Designing a nanobody against a Mycoplasma lipoprotein

The binder covers a mostly helical surface of a Mycoplasma lipoprotein, where glycines lie near tyrosines, asparagines and lysines. Every structure and outcome here is computed, and no affinity has been measured.

Target sequence: MEFLRYGLVLASCAVGGGGGLYYSSRPTTMRTYMINNGKTPLRSGDPSWRYSSVIKNNKDKMTESGMAGILGGNSFDSPTDSQIENLRNYCTKYLRKHPRHVGAPVRSNLETFCTY

Starting nanobody: EVQLVESGGGLVQPGGSLRLSCAASGRTSDLKAMAWFRQAPGQEREFVAGIYLSSGSILYADSVRGRFTNSRDNSKNTLYLQMNSLRAEDTAVYYCAASDDPYYDFNDDDYDDLYWGQGTLVTVSS

This is the structural model for those sequences.
Amino acid sequence: MEFLRYGLVLASCAVGGGGGLYYSSRPTTMRTYMINNGKTPLRSGDPSWRYSSVIKNNKDKMTESGMAGILGGNSFDSPTDSQIENLRNYCTKYLRKHPRHVGAPVRSNLETFCTY
Amino acid sequence: EVQLVESGGGLVQPGGSLRLSCAASGRTSDLKAMAWFRQAPGQEREFVAGIYLSSGSILYADSVRGRFTNSRDNSKNTLYLQMNSLRAEDTAVYYCAASDDPYYDFNDDDYDDLYWGQGTLVTVSS
């Protein structure tokens, strides 16, 4: 699959590793895939305030997404150091995965909780 | 080195109730999450309900929300699934799963990092 990225004009988009003409520049990680689709993924070295901002902005989505269980705690209005570290580790884990190993529900979580 | 043993499956009429148990043994102190999955004949295994052991947070698949209750005992070594208002579509082999990764997303369909039980059959039939 990596060999096909070089010949295509179209960027890798929302259809990721399964898409039609997105071969030669196809991302090998969810990070690169999301960048190619216009997202700004969090970096493992990003400052705590950036992670805190993502948590606060998406507090209403925490239960349905399952992220509340991963982050811990009862409130996301003032994210704790533990919640920030848990999100940093989650994003680092899943942004490194190959797009073909990440289904739509996890992609949705990455777009919601691992971008700014 | 973690062993999961499910029990409590059986035949039940539509609208009935059943309680599944999953006993964990071995290096259970390393476990961070536990869950129930199910697999109907000819279908892929699907998530049913999960619990993050440190926070106590519980997650349900939409198809079972409001009918199934996931819980554990005080020892944290036994996971329960109380299944109420059972439907024919709930017929499946139910599997207990566990993870030593506190960041495992139960929406993840890559099951390589999970410990698995052997399953218990639930049949909902009139």

Residues are numbered sequentially along each chain, not by an antibody scheme. The nanobody meets the target with two loops, CDR2 (positions 52 to 59 here) and CDR3 (101 to 110). Each candidate makes replacements in the baseline, the best design so far, and is compared with it.

1. Do Asn107 to Met and Asp110 to Trp weaken the interaction? Yes, the predicted interaction is much weaker. In CDR3, Asn107 hydrogen-bonds to the backbone of target Ser65, and Asp110 forms a salt bridge with target Lys97. The greasier replacements cannot reproduce this chemistry, and the candidate finds no reliable placement.

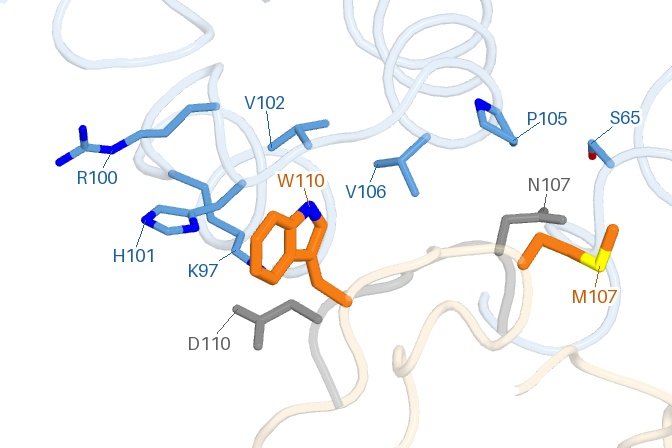
Asn107 to Met and Asp110 to Trp, overlaid on the earlier pose near target Ser65, Lys97 and Pro105, with old side chains gray, new ones orange and target residues blue. These views use one predicted model apiece and draw its polar contacts as dashes; the text goes by what most predictions agree on, which may be fewer bonds.

2. Is the effect of Ser57 to Leu and Asn107 to Gly on affinity positive, negative, or null? Strongly positive in the prediction, so this becomes the baseline. Ser57 only grazes the target, whereas leucine rests against target Gly66, Ala68 and Gly69, whose small size leaves room for a nonpolar group. Gly107 gives up the hydrogen bond to target Ser65. Either replacement could contribute.

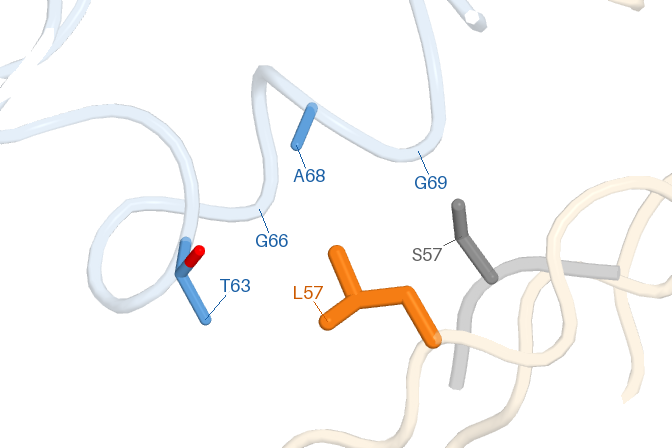
Ser57 to Leu beside target Gly66, Ala68 and Gly69.

3. Do Tyr52 to Leu and Asp108 to Tyr undermine what the baseline does well? Yes, severely, according to the model, which cannot settle on a complex. Tyr52 covers target Gly66, Gly69 and Ile70, while Asp108 hydrogen-bonds to target Tyr94 and pairs with Lys97. Losing the ring, the charge or both may be responsible.

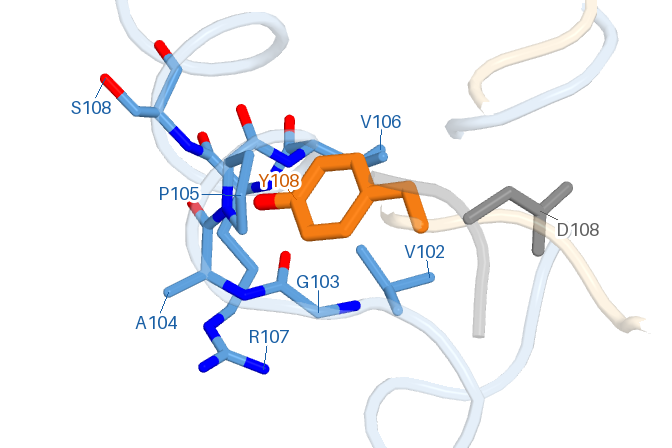
Asp108 to Tyr, overlaid on the earlier pose near target Val102, Pro105 and Val106.

4. Do Asp105 to Asn and Gly107 to Leu loosen the binder's hold? Yes, predicted binding falls sharply, and the pose is uncertain. Asp105 hydrogen-bonds to target Tyr90 and Asn109. Asparagine keeps the shape but swaps an acceptor for a donor, while leucine may crowd the space near target Pro105.

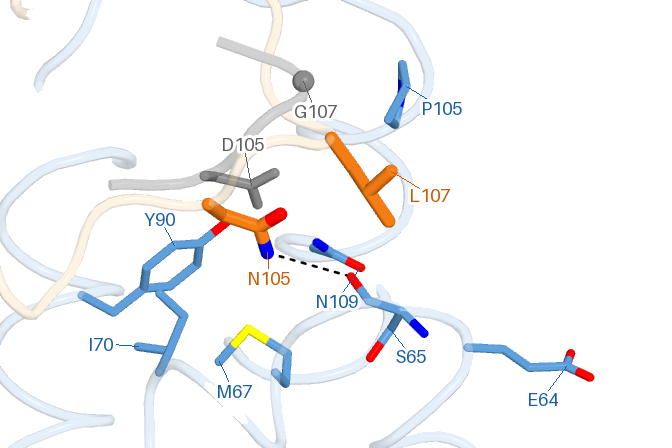
Asp105 to Asn and Gly107 to Leu near target Ser65, Tyr90, Pro105 and Asn109.

5. What effect do Tyr52 to Met and Leu59 to Phe have on affinity? A large negative one is predicted, with no dependable pose. Both original CDR2 residues lie against target Gly66. A flexible methionine may cover this patch less well than a flat ring, though the larger phenylalanine could also interfere.

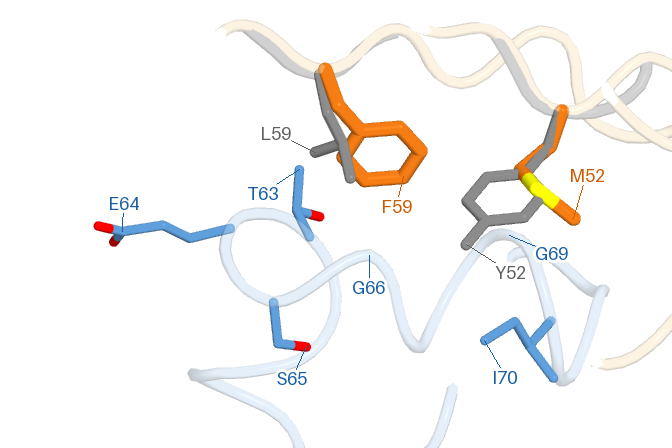
Tyr52 to Met and Leu59 to Phe, overlaid on the earlier pose near target Gly66, Gly69 and Ile70.

6. Do Leu59 to Ile and Asp110 to Ala erode the baseline's strengths? Yes, the computed result is far worse. Isoleucine still meets target Gly66, but alanine cannot form the salt bridge to target Lys97, and the binder shifts. The lost charge is a plausible cause, though it is not tested alone.

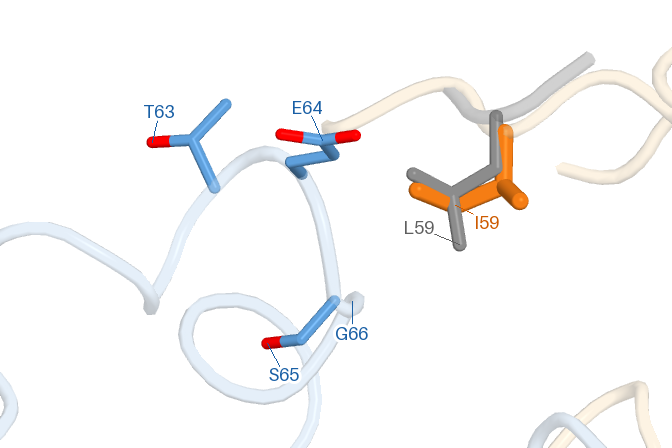
Leu59 to Ile beside target Ser65 and Gly66.

7. Do Pro102 to Arg and Asp109 to Thr weaken the interaction? No, it is predicted to tighten, and both are carried forward. The original CDR3 residues make little contact. Arginine donates hydrogen bonds to the target backbone at Gly69, Ile70 and Leu71, while threonine bonds to the backbone of target Arg100 and His101. Binder Gly107 also gains a main-chain bond with target Gly103.

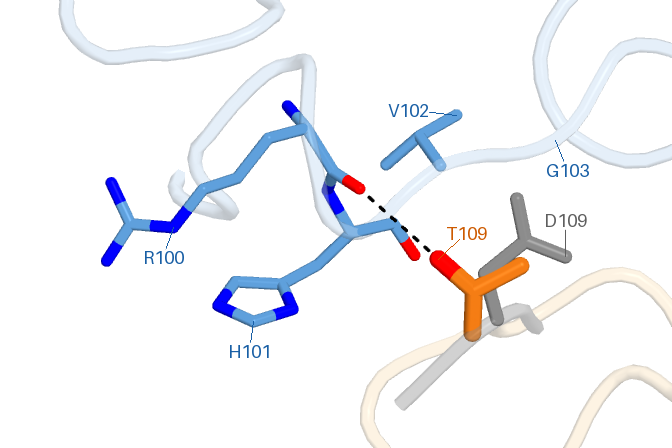
Asp109 to Thr beside target Arg100, His101 and Val102.

8. Is the effect of Tyr52 to Arg and Gly107 to Leu positive, negative, or null? Strongly negative in the model, which yields no trustworthy arrangement. Arginine brings charge to the nonpolar patch that Tyr52 covers. Gly107 lies close enough to bond with target Gly103, so a leucine there may not fit.

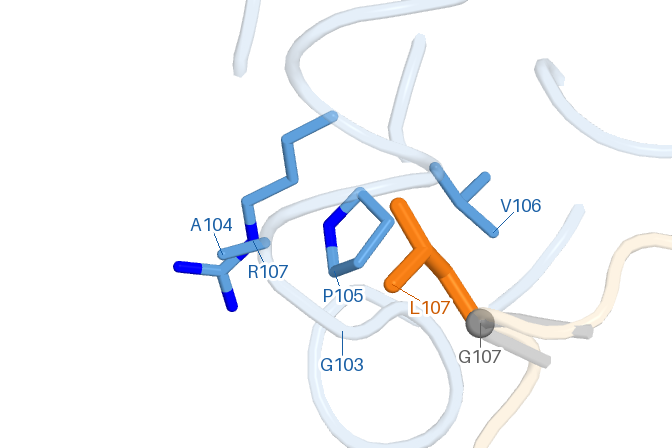
Gly107 to Leu, overlaid on the earlier pose near target Gly103, Pro105 and Val106.

9. Does Thr109 to Lys undermine the baseline? No, it builds on it in the prediction and becomes the new baseline. Threonine's side-chain hydrogen bonds disappear, but the main-chain bond with target His101 stays, and the longer lysine also lies against target Val102 and Gly103. Binder Asp108 gains a salt bridge to target Lys93, and Asp110 a hydrogen bond to target His101. The extra reach seems to seat CDR3 better.

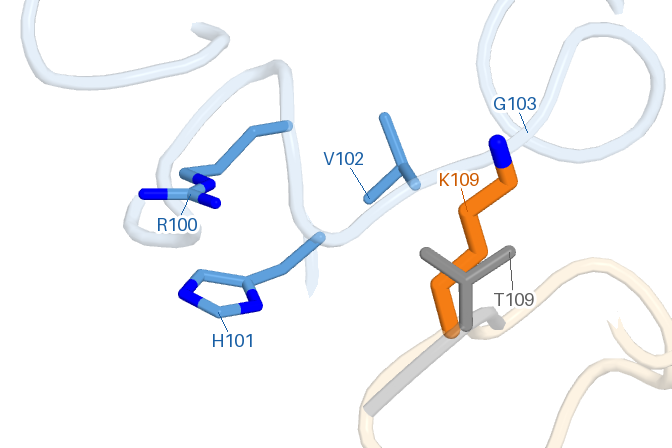
Thr109 to Lys beside target His101, Val102 and Gly103.

10. Do Leu59 to Phe and Tyr103 to Trp weaken binding? Yes, the modelled interaction is weaker. Residue 59 moves from target Gly66 to Ser65. Tryptophan adds contact with target Ile70 but trades tyrosine's hydrogen bond to target Asn89 for one to Asn86, and binder Lys109 leaves target Gly103. Larger rings need not fit better.

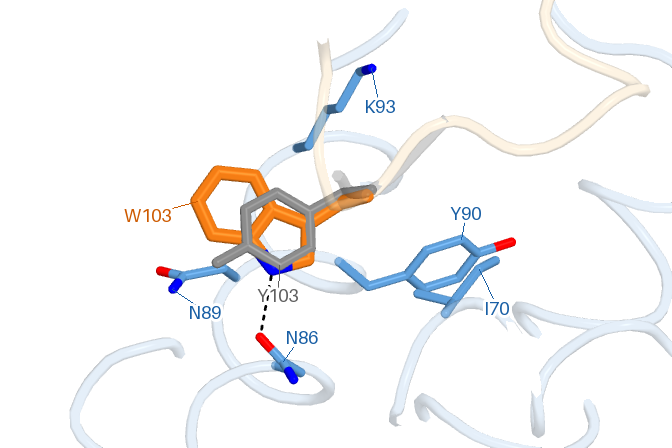
Tyr103 to Trp among target Ile70, Asn86, Asn89 and Tyr90.

11. How do Tyr52 to Ser and Tyr103 to Leu affect affinity? The predicted effect is strongly negative, and the docking is unresolved. Serine is probably too small to cover target Gly66, Gly69 and Ile70, while leucine lacks the hydroxyl that Tyr103 offers target Asn89.

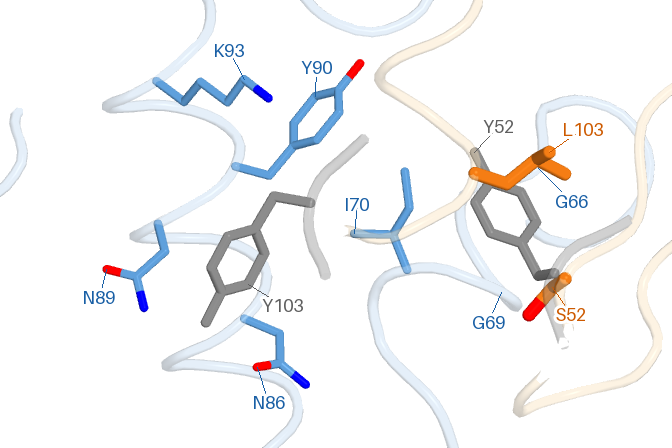
Tyr52 to Ser and Tyr103 to Leu, overlaid on the earlier pose near target Gly69, Ile70, Asn89 and Tyr90.

12. Does Leu57 to Gly undercut what the baseline does well? Yes, predicted binding declines. Packing against target Gly66 and Ala68 vanishes, binder Tyr52 loses touch with target Gly66, and Asp108 loses target Lys93. New contacts from binder Ser55 and Asp101 do not compensate. This lone replacement shows that the leucine contributes in the model.

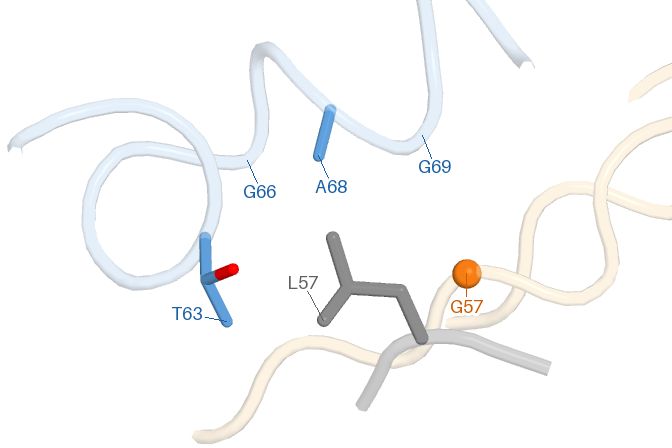
Leu57 to Gly beside target Gly66, Ala68 and Gly69.

13. Do Leu59 to Ile and Tyr104 to Ala weaken the interaction? Yes, greatly, in the prediction. Isoleucine keeps contact with target Gly66, and residue 104 only skims the target either way. Binder Asp108 loses its bridge to target Lys93 while Tyr103 gains hydrogen bonds, so the contacts hardly explain so large a drop.

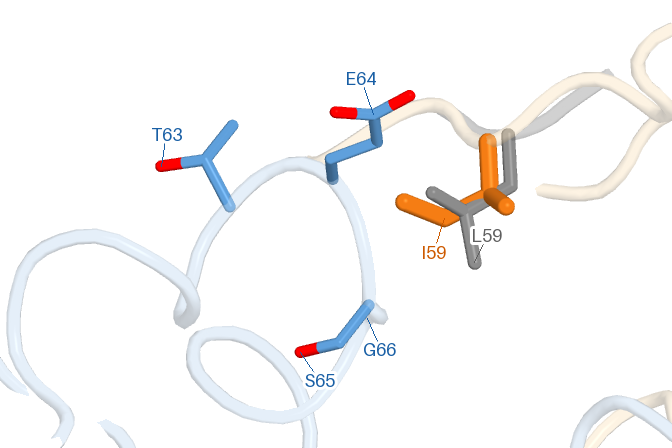
Leu59 to Ile beside target Glu64, Ser65 and Gly66.

14. Is the effect of Tyr104 to Trp and Asp105 to Ser positive, negative, or null? Negative, as computed. Tryptophan adds no real contact. Serine stays against target Tyr90 and Tyr94 but lacks aspartate's hydrogen bonds to target Tyr90 and Asn109, probably because it is shorter. A new bridge from binder Asp113 to target Lys97 does not offset the losses.

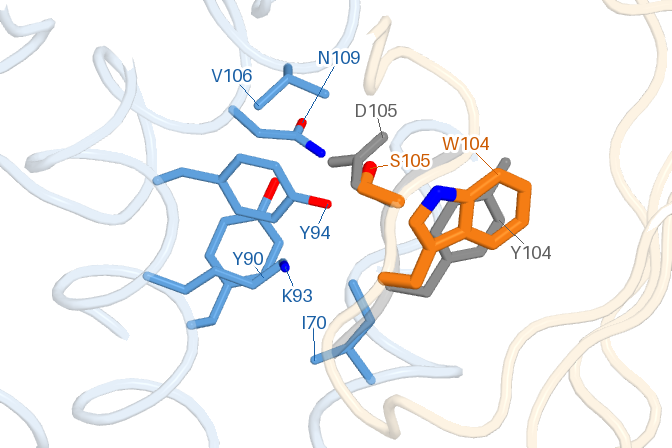
Tyr104 to Trp and Asp105 to Ser near target Tyr90, Tyr94 and Asn109.

15. Do Ser55 to Asp and Lys109 to Asn undermine the baseline? Yes, the expected affinity is far lower. Aspartate puts a charge in CDR2 near target Ala68 and Gly69 without gaining a partner. Asparagine holds target His101 but no longer reaches Val102 or Gly103, and the salt bridges from binder Asp108 to target Lys93 and from Asp110 to target Lys97 disappear.

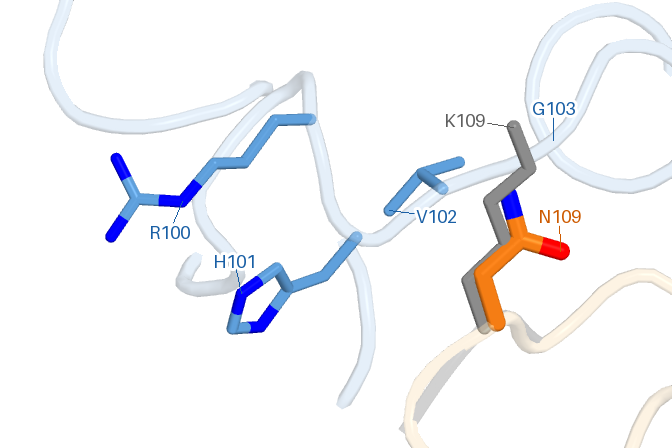
Lys109 to Asn beside target His101, Val102 and Gly103.

16. Do Tyr52 to Ile and Asp105 to Glu loosen the interaction? Yes, markedly, in a prediction that gives no convincing complex. Isoleucine lacks the flat face that tyrosine lays over target Gly66 and Gly69. Glutamate keeps the charge, but its extra carbon may misalign the bonds to target Tyr90 and Asn109.

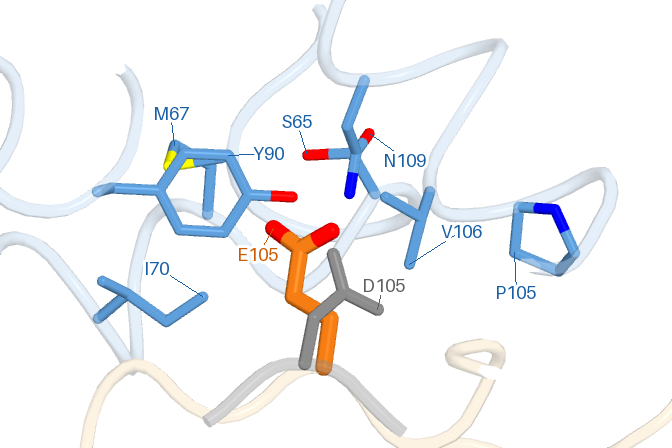
Asp105 to Glu, overlaid on the earlier pose near target Tyr90, Val106 and Asn109.

17. What effect do Tyr52 to Lys and Tyr104 to Met have on affinity? A strongly negative one is predicted, and the binder's position is unclear. Tyr104 has little target contact to lose, so suspicion falls on replacing the ring over target Gly66, Gly69 and Ile70, although Tyr104 might support its own loop.

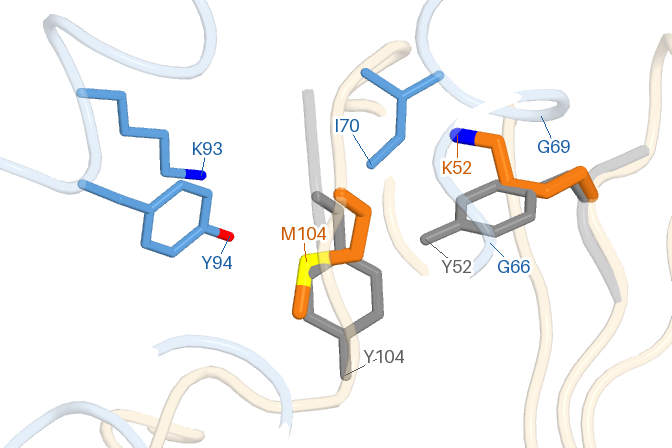
Tyr52 to Lys and Tyr104 to Met, overlaid on the earlier pose near target Gly69, Ile70 and Tyr94.

The best design is candidate 9, which carries Ser57 to Leu, Pro102 to Arg, Asn107 to Gly and Asp109 to Lys. It is predicted to bind far better than the start, with a confidently modelled interface.

Final nanobody: EVQLVESGGGLVQPGGSLRLSCAASGRTSDLKAMAWFRQAPGQEREFVAGIYLSSGLILYADSVRGRFTNSRDNSKNTLYLQMNSLRAEDTAVYYCAASDDRYYDFGDKDYDDLYWGQGTLVTVSS

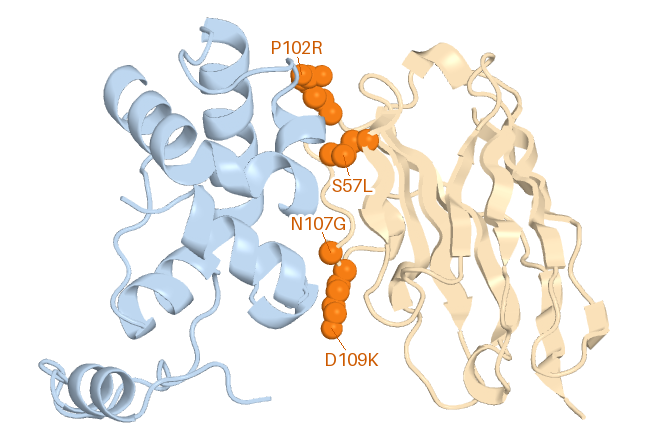
The final complex, with the target pale blue, the binder pale orange and side chains that differ from the start as orange spheres.

In CDR2, the predictions favor nonpolar cover for the target patch from Gly66 to Ile70, supplied by Tyr52, Leu57 and Leu59. In CDR3, they favor hydrogen-bonding side chains: Arg102 for the target backbone at Ile70 and Leu71, Tyr103 for target Asn89, and Asp105 for target Tyr90 and Asn109. Acidic residues at binder positions 101, 108 and 110 meet target Lys93 and Lys97, while Gly107 and the long Lys109 fit along target His101 to Gly103.

The predictions argue against bulk at binder position 107, shortening 57 or 109, removing the acids at 108 and 110, and replacing Tyr52, Leu59, Tyr103, Tyr104 or Asp105. Only positions 57 and 109 are tested alone, so the other preferences are inferred from paired replacements.